Scientist: The target is a stress-response A/B barrel domain-containing protein from Betaproteobacteria, possibly just one domain of it.

Target sequence: MITHVVLLKFKPGVSADSAAAREAHAAMCALPAKVPLIKAWKCGFNTTPDVSGWDYVLVSGFDSREALEAYFDHPDHLKVVALWEPISDLAFGDLDG

Starting nanobody, numbered sequentially along the chain: QVQLQESGGGLVQAGGSLRLSCVASGRSIVGYEMVWFRQAPGKERKFVAAIWFWGTNYAESVKGRFTISRDNAKNTVHLQMNSLKPEDTAVYYCHSRKRYSGEEYWGKGTQVTVSS

Folding the sequences together gives this model.
């Protein structure tokens, strides 16, 4: 099992309360229903923000590196990418387990 | 198969700017990690900058001076190089890879020469 972690930080001038941020969050949370490759999924706004300012967290699980890579190419994942890209900065990491 | 073609290299004075482009053909680069490497004469190829989706990373020596970007509609990656130094002189290579499967492609490179 591969755990895929994403951190997102809103760009300057983008509020978590904005229509764009709400739409992006809703689409992120809707992905498991559309992408059977997803085996675990938890996403939401950072409840313990600090001065580093990361705003949003995704923790996800996949059966293999092949499944994770197929998820990256999945059309529904790409639609969510298009919503987050203009409003955020991206960091990520993966681990086995 | 992906084919990569770099352009935008040339001769420039120190302190100047250049914009490199890497046009991909054969397949969309969406989902590929796109990387710029450079190789000075007689040296090993060194990492410059990478973009995966919209997440970027830079070599410390170019941070604040170089900006990587991608235009998925044009299947193109760019490297904006500002405040160029003679030490930036190298052949710049575009590289694409799948992050986990090891599938990868290389361009032929474009020469950048920075004169003092």
């Amino acid at each position: 099992m591969i755990t895929h972690v994403v951190l997102l930080k809103f760009k300057p001038g983008v509020s978590a309360d904005s229509a764009a941020a709400r739409e992006a969050h809703a689409a992120m949370c809707a992905l498991p229903a559309k992408v059977p490759l997803i085996k675990a999924w938890k996403c939401g706004f950072n409840t313990t923000p600090d001065v580093s300012g990361w705003d949003y967290v995704l923790v996800s699980g996949f059966d293999s590196r092949e499944a994770l890579e197929a998820y990256f190419d999945h059309p529904d994942h790409l639609k969510v990418v298009a919503l987050w890209e203009p409003i955020s900065d991206l960091a990520f990491g993966d681990l086995d387990g | 198969q992906v084919q990569l073609q770099e352009s935008g290299g040339g001769l420039v004075q120190a302190g100047g700017s250049l914009r490199l482009s890497c046009v991909a053909s054969g397949r969309s680069i969406v989902g590929y990690e796109m990387v710029w490497f450079r190789q000075a004469p007689g040296k090993e190829r060194k990492f410059v900058a990478a973009i995966w989706f919209w997440g970027t990373n830079y070599a410390e020596s170019v941070k604040g001076r170089f900006t990587i970007s991608r235009d998925n509609a044009k299947n193109t990656v760019h490297l904006q190089m500002n405040s160029l130094k003679p030490e930036d002189t190298a052949v710049y290579y575009c590289h694409s890879r799948k992050r986990y499967s090891g599938e990868e492609y290389w361009g032929k490179g474009t020469q950048v020469t920075v004169s003092s």

Colleague: All the structures and binding changes here are computed predictions, not measurements.

Scientist: Does Val30Met+Trp54Tyr in the nanobody improve binding?

Colleague: No, it is a large predicted regression. Originally, Val30 in CDR1 touches the target's Leu78. Trp54 in CDR2 lies against target Leu8, Val81, Trp84, Glu85, Asp89 and Leu90 and hydrogen-bonds to Ser88. The variant has no reliable pose, so neither mutation can be singled out. The starting design remains the incumbent, the best so far.

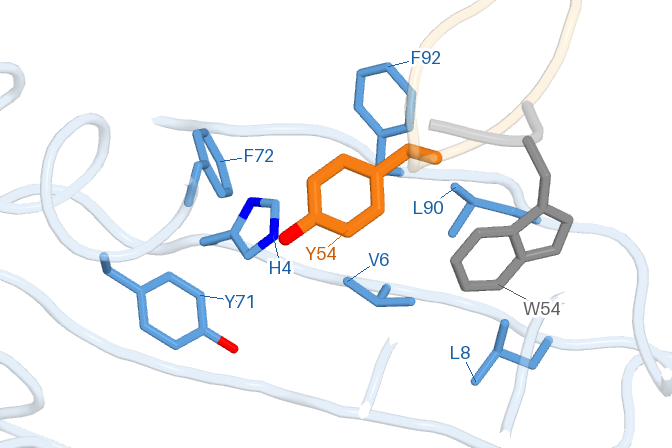
Trp54Tyr, overlaid on the earlier pose near target Leu8, Phe72 and Leu90, with the old side chain gray, the new one orange and target residues blue. The close-ups each come from a single predicted structure, whose polar contacts are dashed; the text counts only contacts that most of the models share.

Scientist: Should I expect Val30Ile+Trp52Asn to leave binding intact, or change it?

Colleague: Expect a change, much for the worse. Trp52 in CDR2 meets the target's His4, Phe72 and Phe92, and a small polar asparagine probably cannot cover that aromatic patch. But position 30 changes too, and no trustworthy pose emerges to separate their effects.

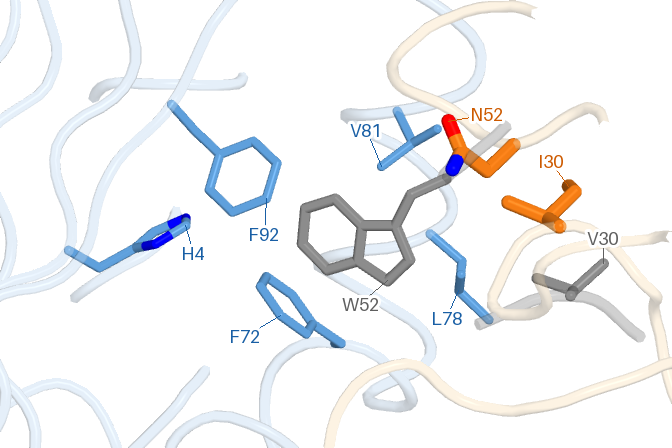
Trp52Asn and Val30Ile, with target His4, Phe72, Leu78 and Phe92.

Scientist: Suppose I say Gly31Ser would impair recognition. True?

Colleague: Not true; predicted recognition improves. Gly31 in CDR1 only grazes the target's Asp73, whereas serine hydrogen-bonds to it and also touches target Phe72. A small hydroxyl-bearing side chain seems to use space that glycine leaves empty. Ser31 joins the incumbent.

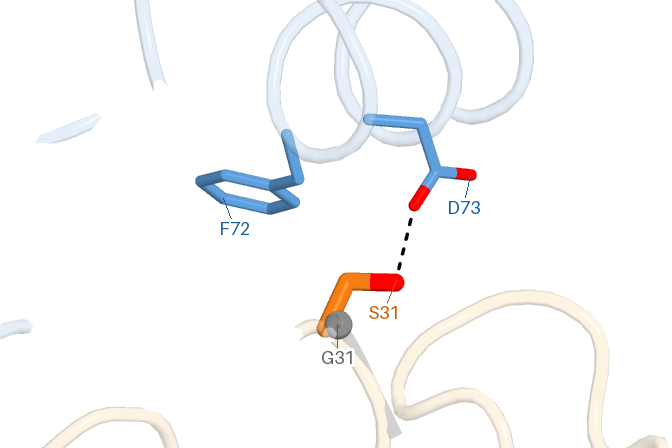
Gly31Ser beside target Phe72 and Asp73.

Scientist: Would Phe53Ser+Tyr100Asn be worth keeping?

Colleague: No, predicted binding declines sharply. Phe53 in CDR2 rests against the target's Phe72, His77 and Val81. Tyr100 in CDR3 contacts target Leu68, Glu69 and Phe72 and hydrogen-bonds to Asp94 and, through its backbone, Glu69. Losing both rings plausibly removes too much packing, though without a dependable pose that remains an inference.

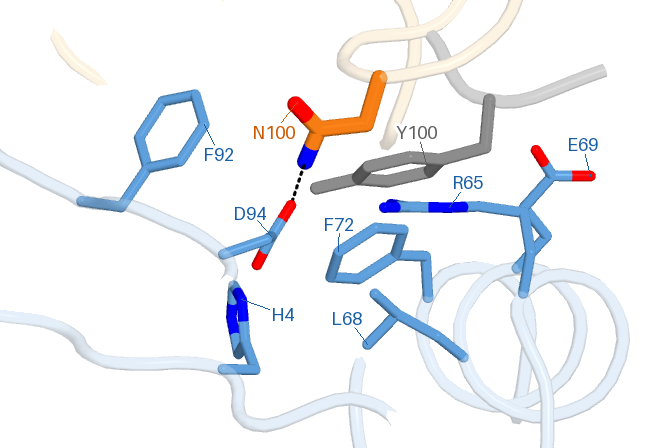
Tyr100Asn amid target Leu68, Glu69, Phe72 and Asp94.

Scientist: Is Trp52Phe+Lys98Arg an improvement?

Colleague: Yes, a predicted improvement, and both mutations carry forward. Phe52 gives up the target's His4 but keeps Phe72 and Phe92. In CDR3, Lys98 has a salt bridge to target Asp73, while arginine's broader charged group also bridges Glu69. Elsewhere, binder Phe53 reaches Leu78 and binder Arg99 pairs with Asp94, though Tyr100 loses Phe72. The credit belongs to the pair.

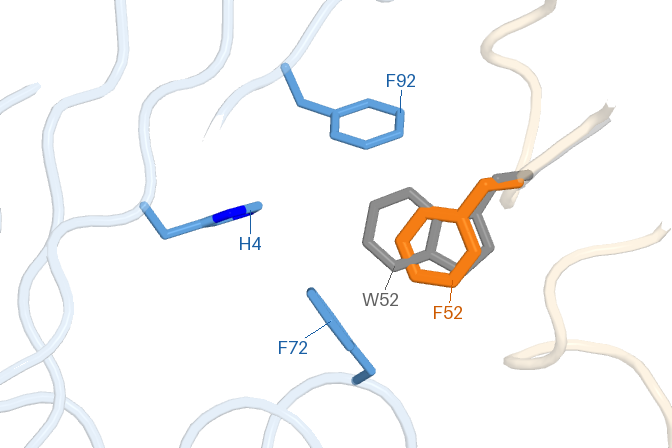
Trp52Phe with target His4, Phe72 and Phe92.

Scientist: Does Phe53Tyr leave binding intact?

Colleague: No, the prediction is far worse, so Phe53 stays. Tyrosine retains the contacts with target Phe72, His77, Leu78 and Val81, and even adds a hydrogen bond to the Phe72 backbone. The contacts don't explain the drop. Burying a hydroxyl in this largely nonpolar spot may cost more than the bond returns.

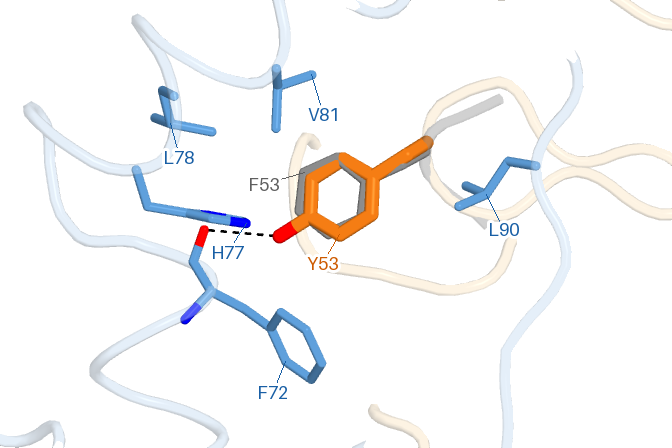
Phe53Tyr among target Phe72, His77, Leu78 and Val81.

Scientist: Is it true that Phe53Ile would impair recognition?

Colleague: True, predicted recognition suffers. Isoleucine keeps the target's Val81 and reaches Leu90, but loses Phe72, His77 and Leu78. Binder Tyr100 regains Phe72 but loses Arg65, and Arg99 loses its bridge to Asp94. Being hydrophobic is apparently not enough at position 53; the flat ring seems to matter.

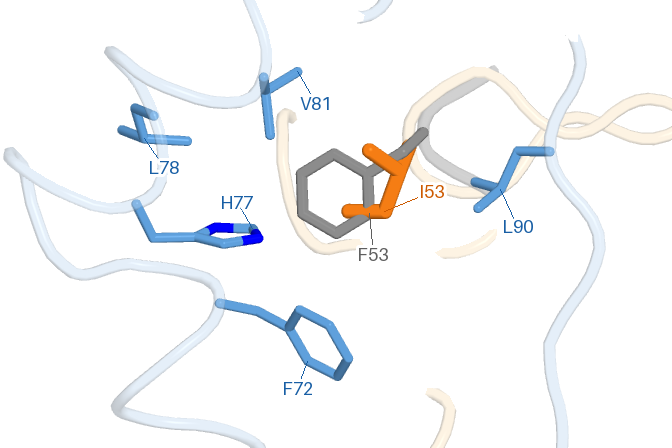
Phe53Ile with target Phe72, His77, Val81 and Leu90.

Scientist: If Trp54Gln were adopted, would it be worth keeping?

Colleague: Not especially; predicted binding barely changes, and the incumbent keeps Trp54. Glutamine still touches the target's Glu85, Asp89 and Leu90 and hydrogen-bonds to Ser88, but loses Leu8, Val81 and Trp84. Binder Arg98 also loses its bridge to Glu69, and Tyr100 its contact with Leu68. Those losses have surprisingly little effect, suggesting that a neutral hydrogen-bonding side chain can suffice here.

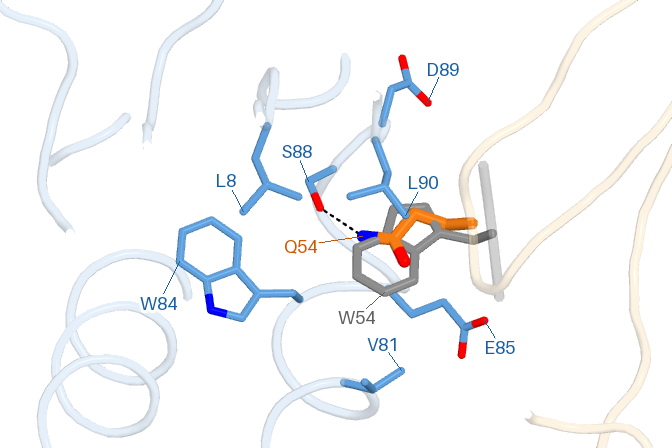
Trp54Gln with target Trp84, Glu85, Ser88 and Leu90.

Scientist: Does Gly55Ile+Tyr100Asp improve binding?

Colleague: No, it is a large predicted regression. Gly55 in CDR2 hardly reaches the target's Leu90, while isoleucine contacts both Leu90 and Phe92. However, Asp100 loses tyrosine's contact with target Leu68 and hydrogen bond to Asp94, and puts a negative charge beside Glu69. Binder Phe53 also loses Leu78, and Trp54 loses Asp89. I suspect the aspartate, though neither mutation appears alone.

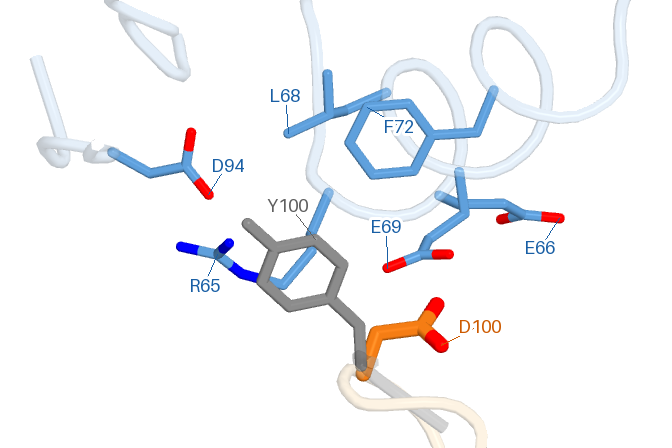
Tyr100Asp near target Arg65, Leu68, Glu69 and Asp94.

Scientist: What should I expect from Phe52Pro, intact binding or a change?

Colleague: Expect a change, much for the worse. Phe52 sits against the target's Phe72 and Phe92, and with proline no credible pose is found. Proline removes the aromatic ring and constrains the backbone, either of which could unsettle CDR2.

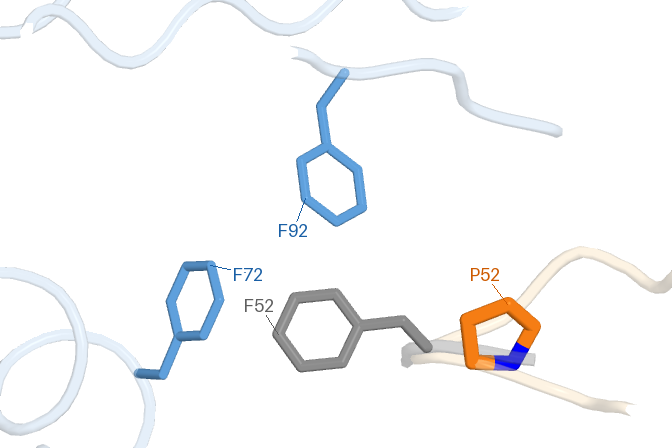
Phe52Pro beside target Phe72 and Phe92.

Scientist: Gly55Leu+Arg99Ile would impair recognition. True?

Colleague: Not true; predicted recognition improves, and the incumbent takes both. Leu55 covers the target's Leu90 and Phe92, a nonpolar surface that glycine leaves nearly untouched. Ile99 gives up arginine's salt bridge to target Asp94, but keeps Phe92 and makes a backbone hydrogen bond to Glu69. Binder Tyr100 regains Phe72, while Phe53 loses Leu78 and Trp54 loses Asp89. Better hydrophobic packing around Phe92 may explain the joint gain.

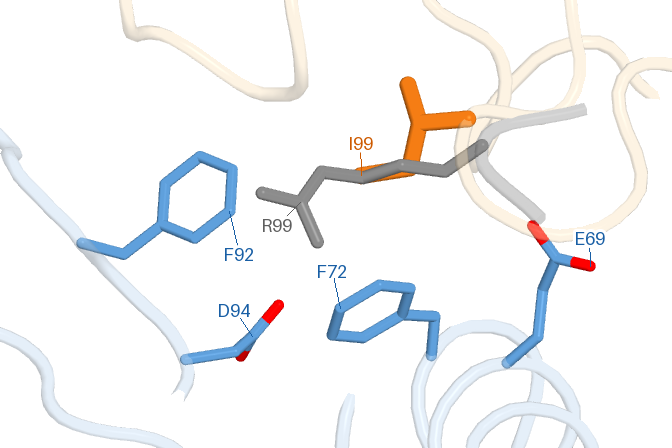
Arg99Ile with target Glu69, Phe92 and Asp94.

Scientist: Would Ser101Asp be worth adopting?

Colleague: No, predicted binding declines. Ser101 in CDR3 hydrogen-bonds through its backbone to the target's Glu69, which aspartate scarcely touches. Binder Ile99 loses its own bond to Glu69, and Arg98 its salt bridge to Asp73. An acid facing this acidic helix probably nudges the loop away.

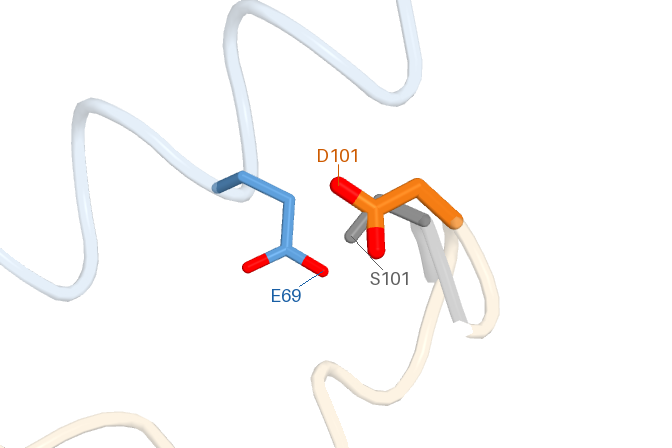
Ser101Asp beside target Glu69.

Scientist: Does Phe52His represent an improvement?

Colleague: No, a predicted regression. Histidine keeps the target's Phe92 but loses Phe72, and binder Ile99 loses both Phe92 and its hydrogen bond to Glu69. A smaller, more polar ring seems a poorer partner for these phenylalanines.

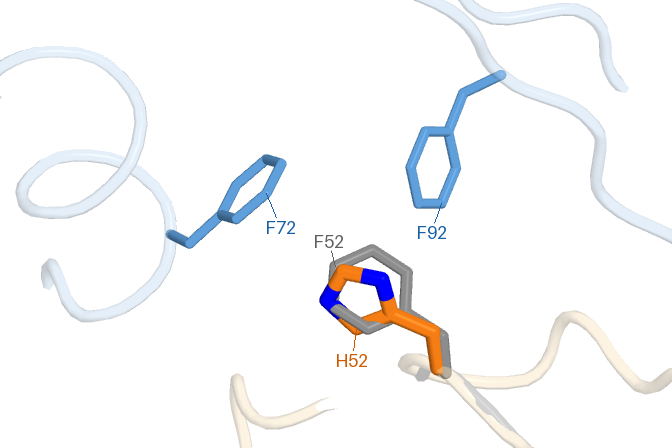
Phe52His with target Phe72 and Phe92.

Scientist: Will Trp54Asp leave binding intact, or change it?

Colleague: Change it, and the prediction is far worse. Aspartate still touches the target's Glu85 and Leu90, but loses Leu8, Val81, Trp84 and the hydrogen bond to the Ser88 backbone. It also sits close to target Asp89. Glutamine sheds the same nonpolar contacts harmlessly in an earlier step, so charge repulsion and the missing hydrogen bond are the likelier causes.

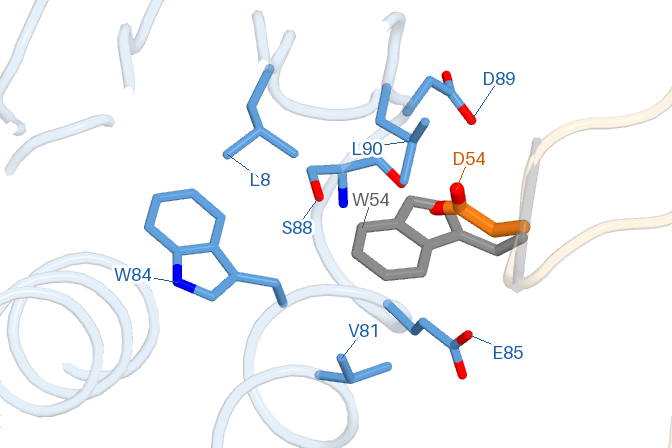
Trp54Asp near target Glu85, Ser88, Asp89 and Leu90.

Scientist: Would it be true to say Phe53Trp+Ile99Thr impairs recognition?

Colleague: True, predicted recognition is badly impaired. Trp53 keeps the target's Phe72, His77 and Val81 and adds Leu78, but binder Ser31 loses Phe72. Thr99 loses isoleucine's contact with target Phe92 and its backbone bond to Glu69. The bigger ring may crowd its site, or threonine may loosen CDR3; this step cannot distinguish them.

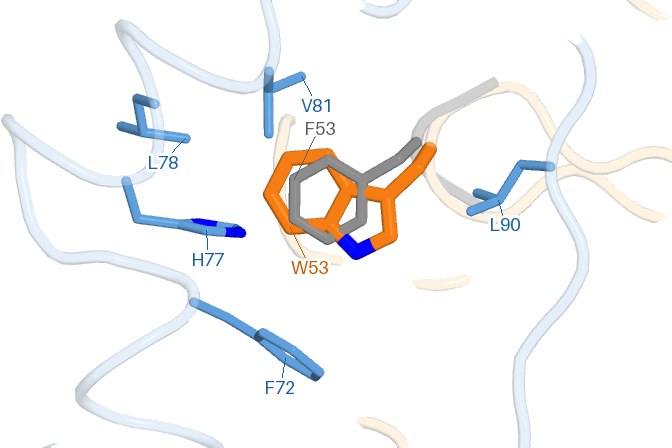
Phe53Trp among target Phe72, His77, Leu78 and Val81.

Scientist: Is Trp54Lys+Ile99Lys worth keeping?

Colleague: No, predicted binding falls steeply. Lys54 forms a salt bridge with the target's Asp89 and hydrogen-bonds to the Glu85 and Ser88 backbones, but abandons tryptophan's nonpolar contacts and approaches the like-charged target Lys11. Lys99 loses Phe92 and the bond to Glu69, and binder Tyr100 loses Arg65. The new polar contacts apparently cannot offset the combined damage.

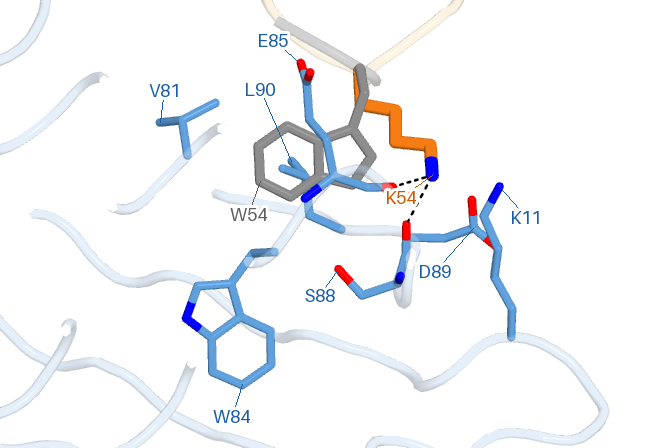
Trp54Lys with target Lys11, Glu85, Ser88 and Asp89.

Scientist: Does Phe52Trp+Leu55Ala improve binding?

Colleague: No, it is a large predicted regression. Trp52 recovers the target's His4 alongside Phe72 and Phe92, Ala55 still touches Leu90 and Phe92, and binder Trp54 regains Asp89. Those contacts don't explain the result. Alanine may bury much less surface than leucine, but the tryptophan could contribute too.

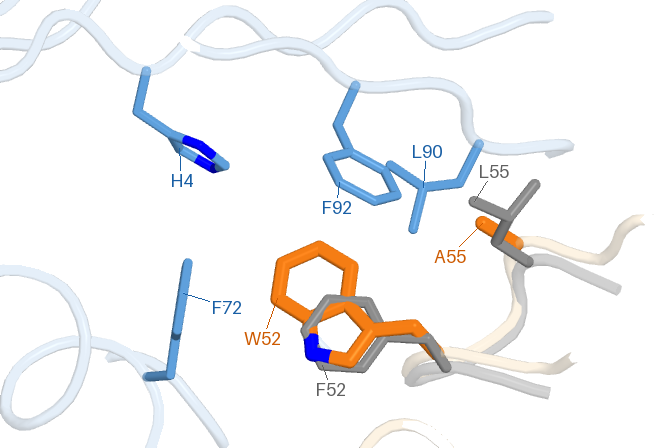
Phe52Trp and Leu55Ala with target His4, Phe72, Leu90 and Phe92.

Scientist: Which design is best overall?

Colleague: The incumbent, carrying Gly31Ser+Trp52Phe+Gly55Leu+Lys98Arg+Arg99Ile. It is predicted to bind far better than the starting nanobody, and its interface is modelled with confidence.

Final sequence: QVQLQESGGGLVQAGGSLRLSCVASGRSIVSYEMVWFRQAPGKERKFVAAIFFWLTNYAESVKGRFTISRDNAKNTVHLQMNSLKPEDTAVYYCHSRRIYSGEEYWGKGTQVTVSS

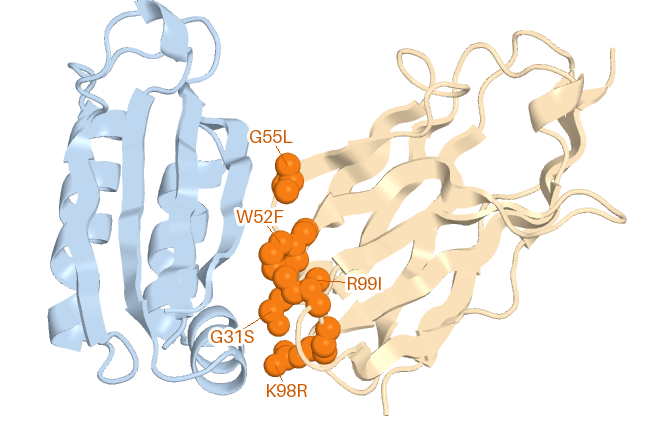
The whole final complex, with the target pale blue, the binder pale orange and side chains that differ from the start as orange spheres.

Scientist: So what does this target want from a binder?

Colleague: The predictions favor nonpolar cover for the target's Phe72, Val81, Leu90 and Phe92. That means phenylalanine at binder positions 52 and 53, with leucine at 55 and isoleucine at 99, the last two supported only as a pair. Position 54 accepts tryptophan or glutamine, both neutral and able to hydrogen-bond to target Ser88.

Along the target's acidic helix, they favor serine at binder position 31 for Asp73, arginine at 98 to bridge Glu69 and Asp73, and a CDR3 backbone that hydrogen-bonds to Glu69. Binder Tyr100 adds packing and a bond to target Asp94, though its replacements fare badly only in combination with other mutations.

They disfavor aspartate at binder positions 54 and 101, and probably 100, all of which face target acids. They also disfavor histidine or proline at 52, and isoleucine or tyrosine at 53, where even an extra hydrogen bond comes with much weaker predicted binding.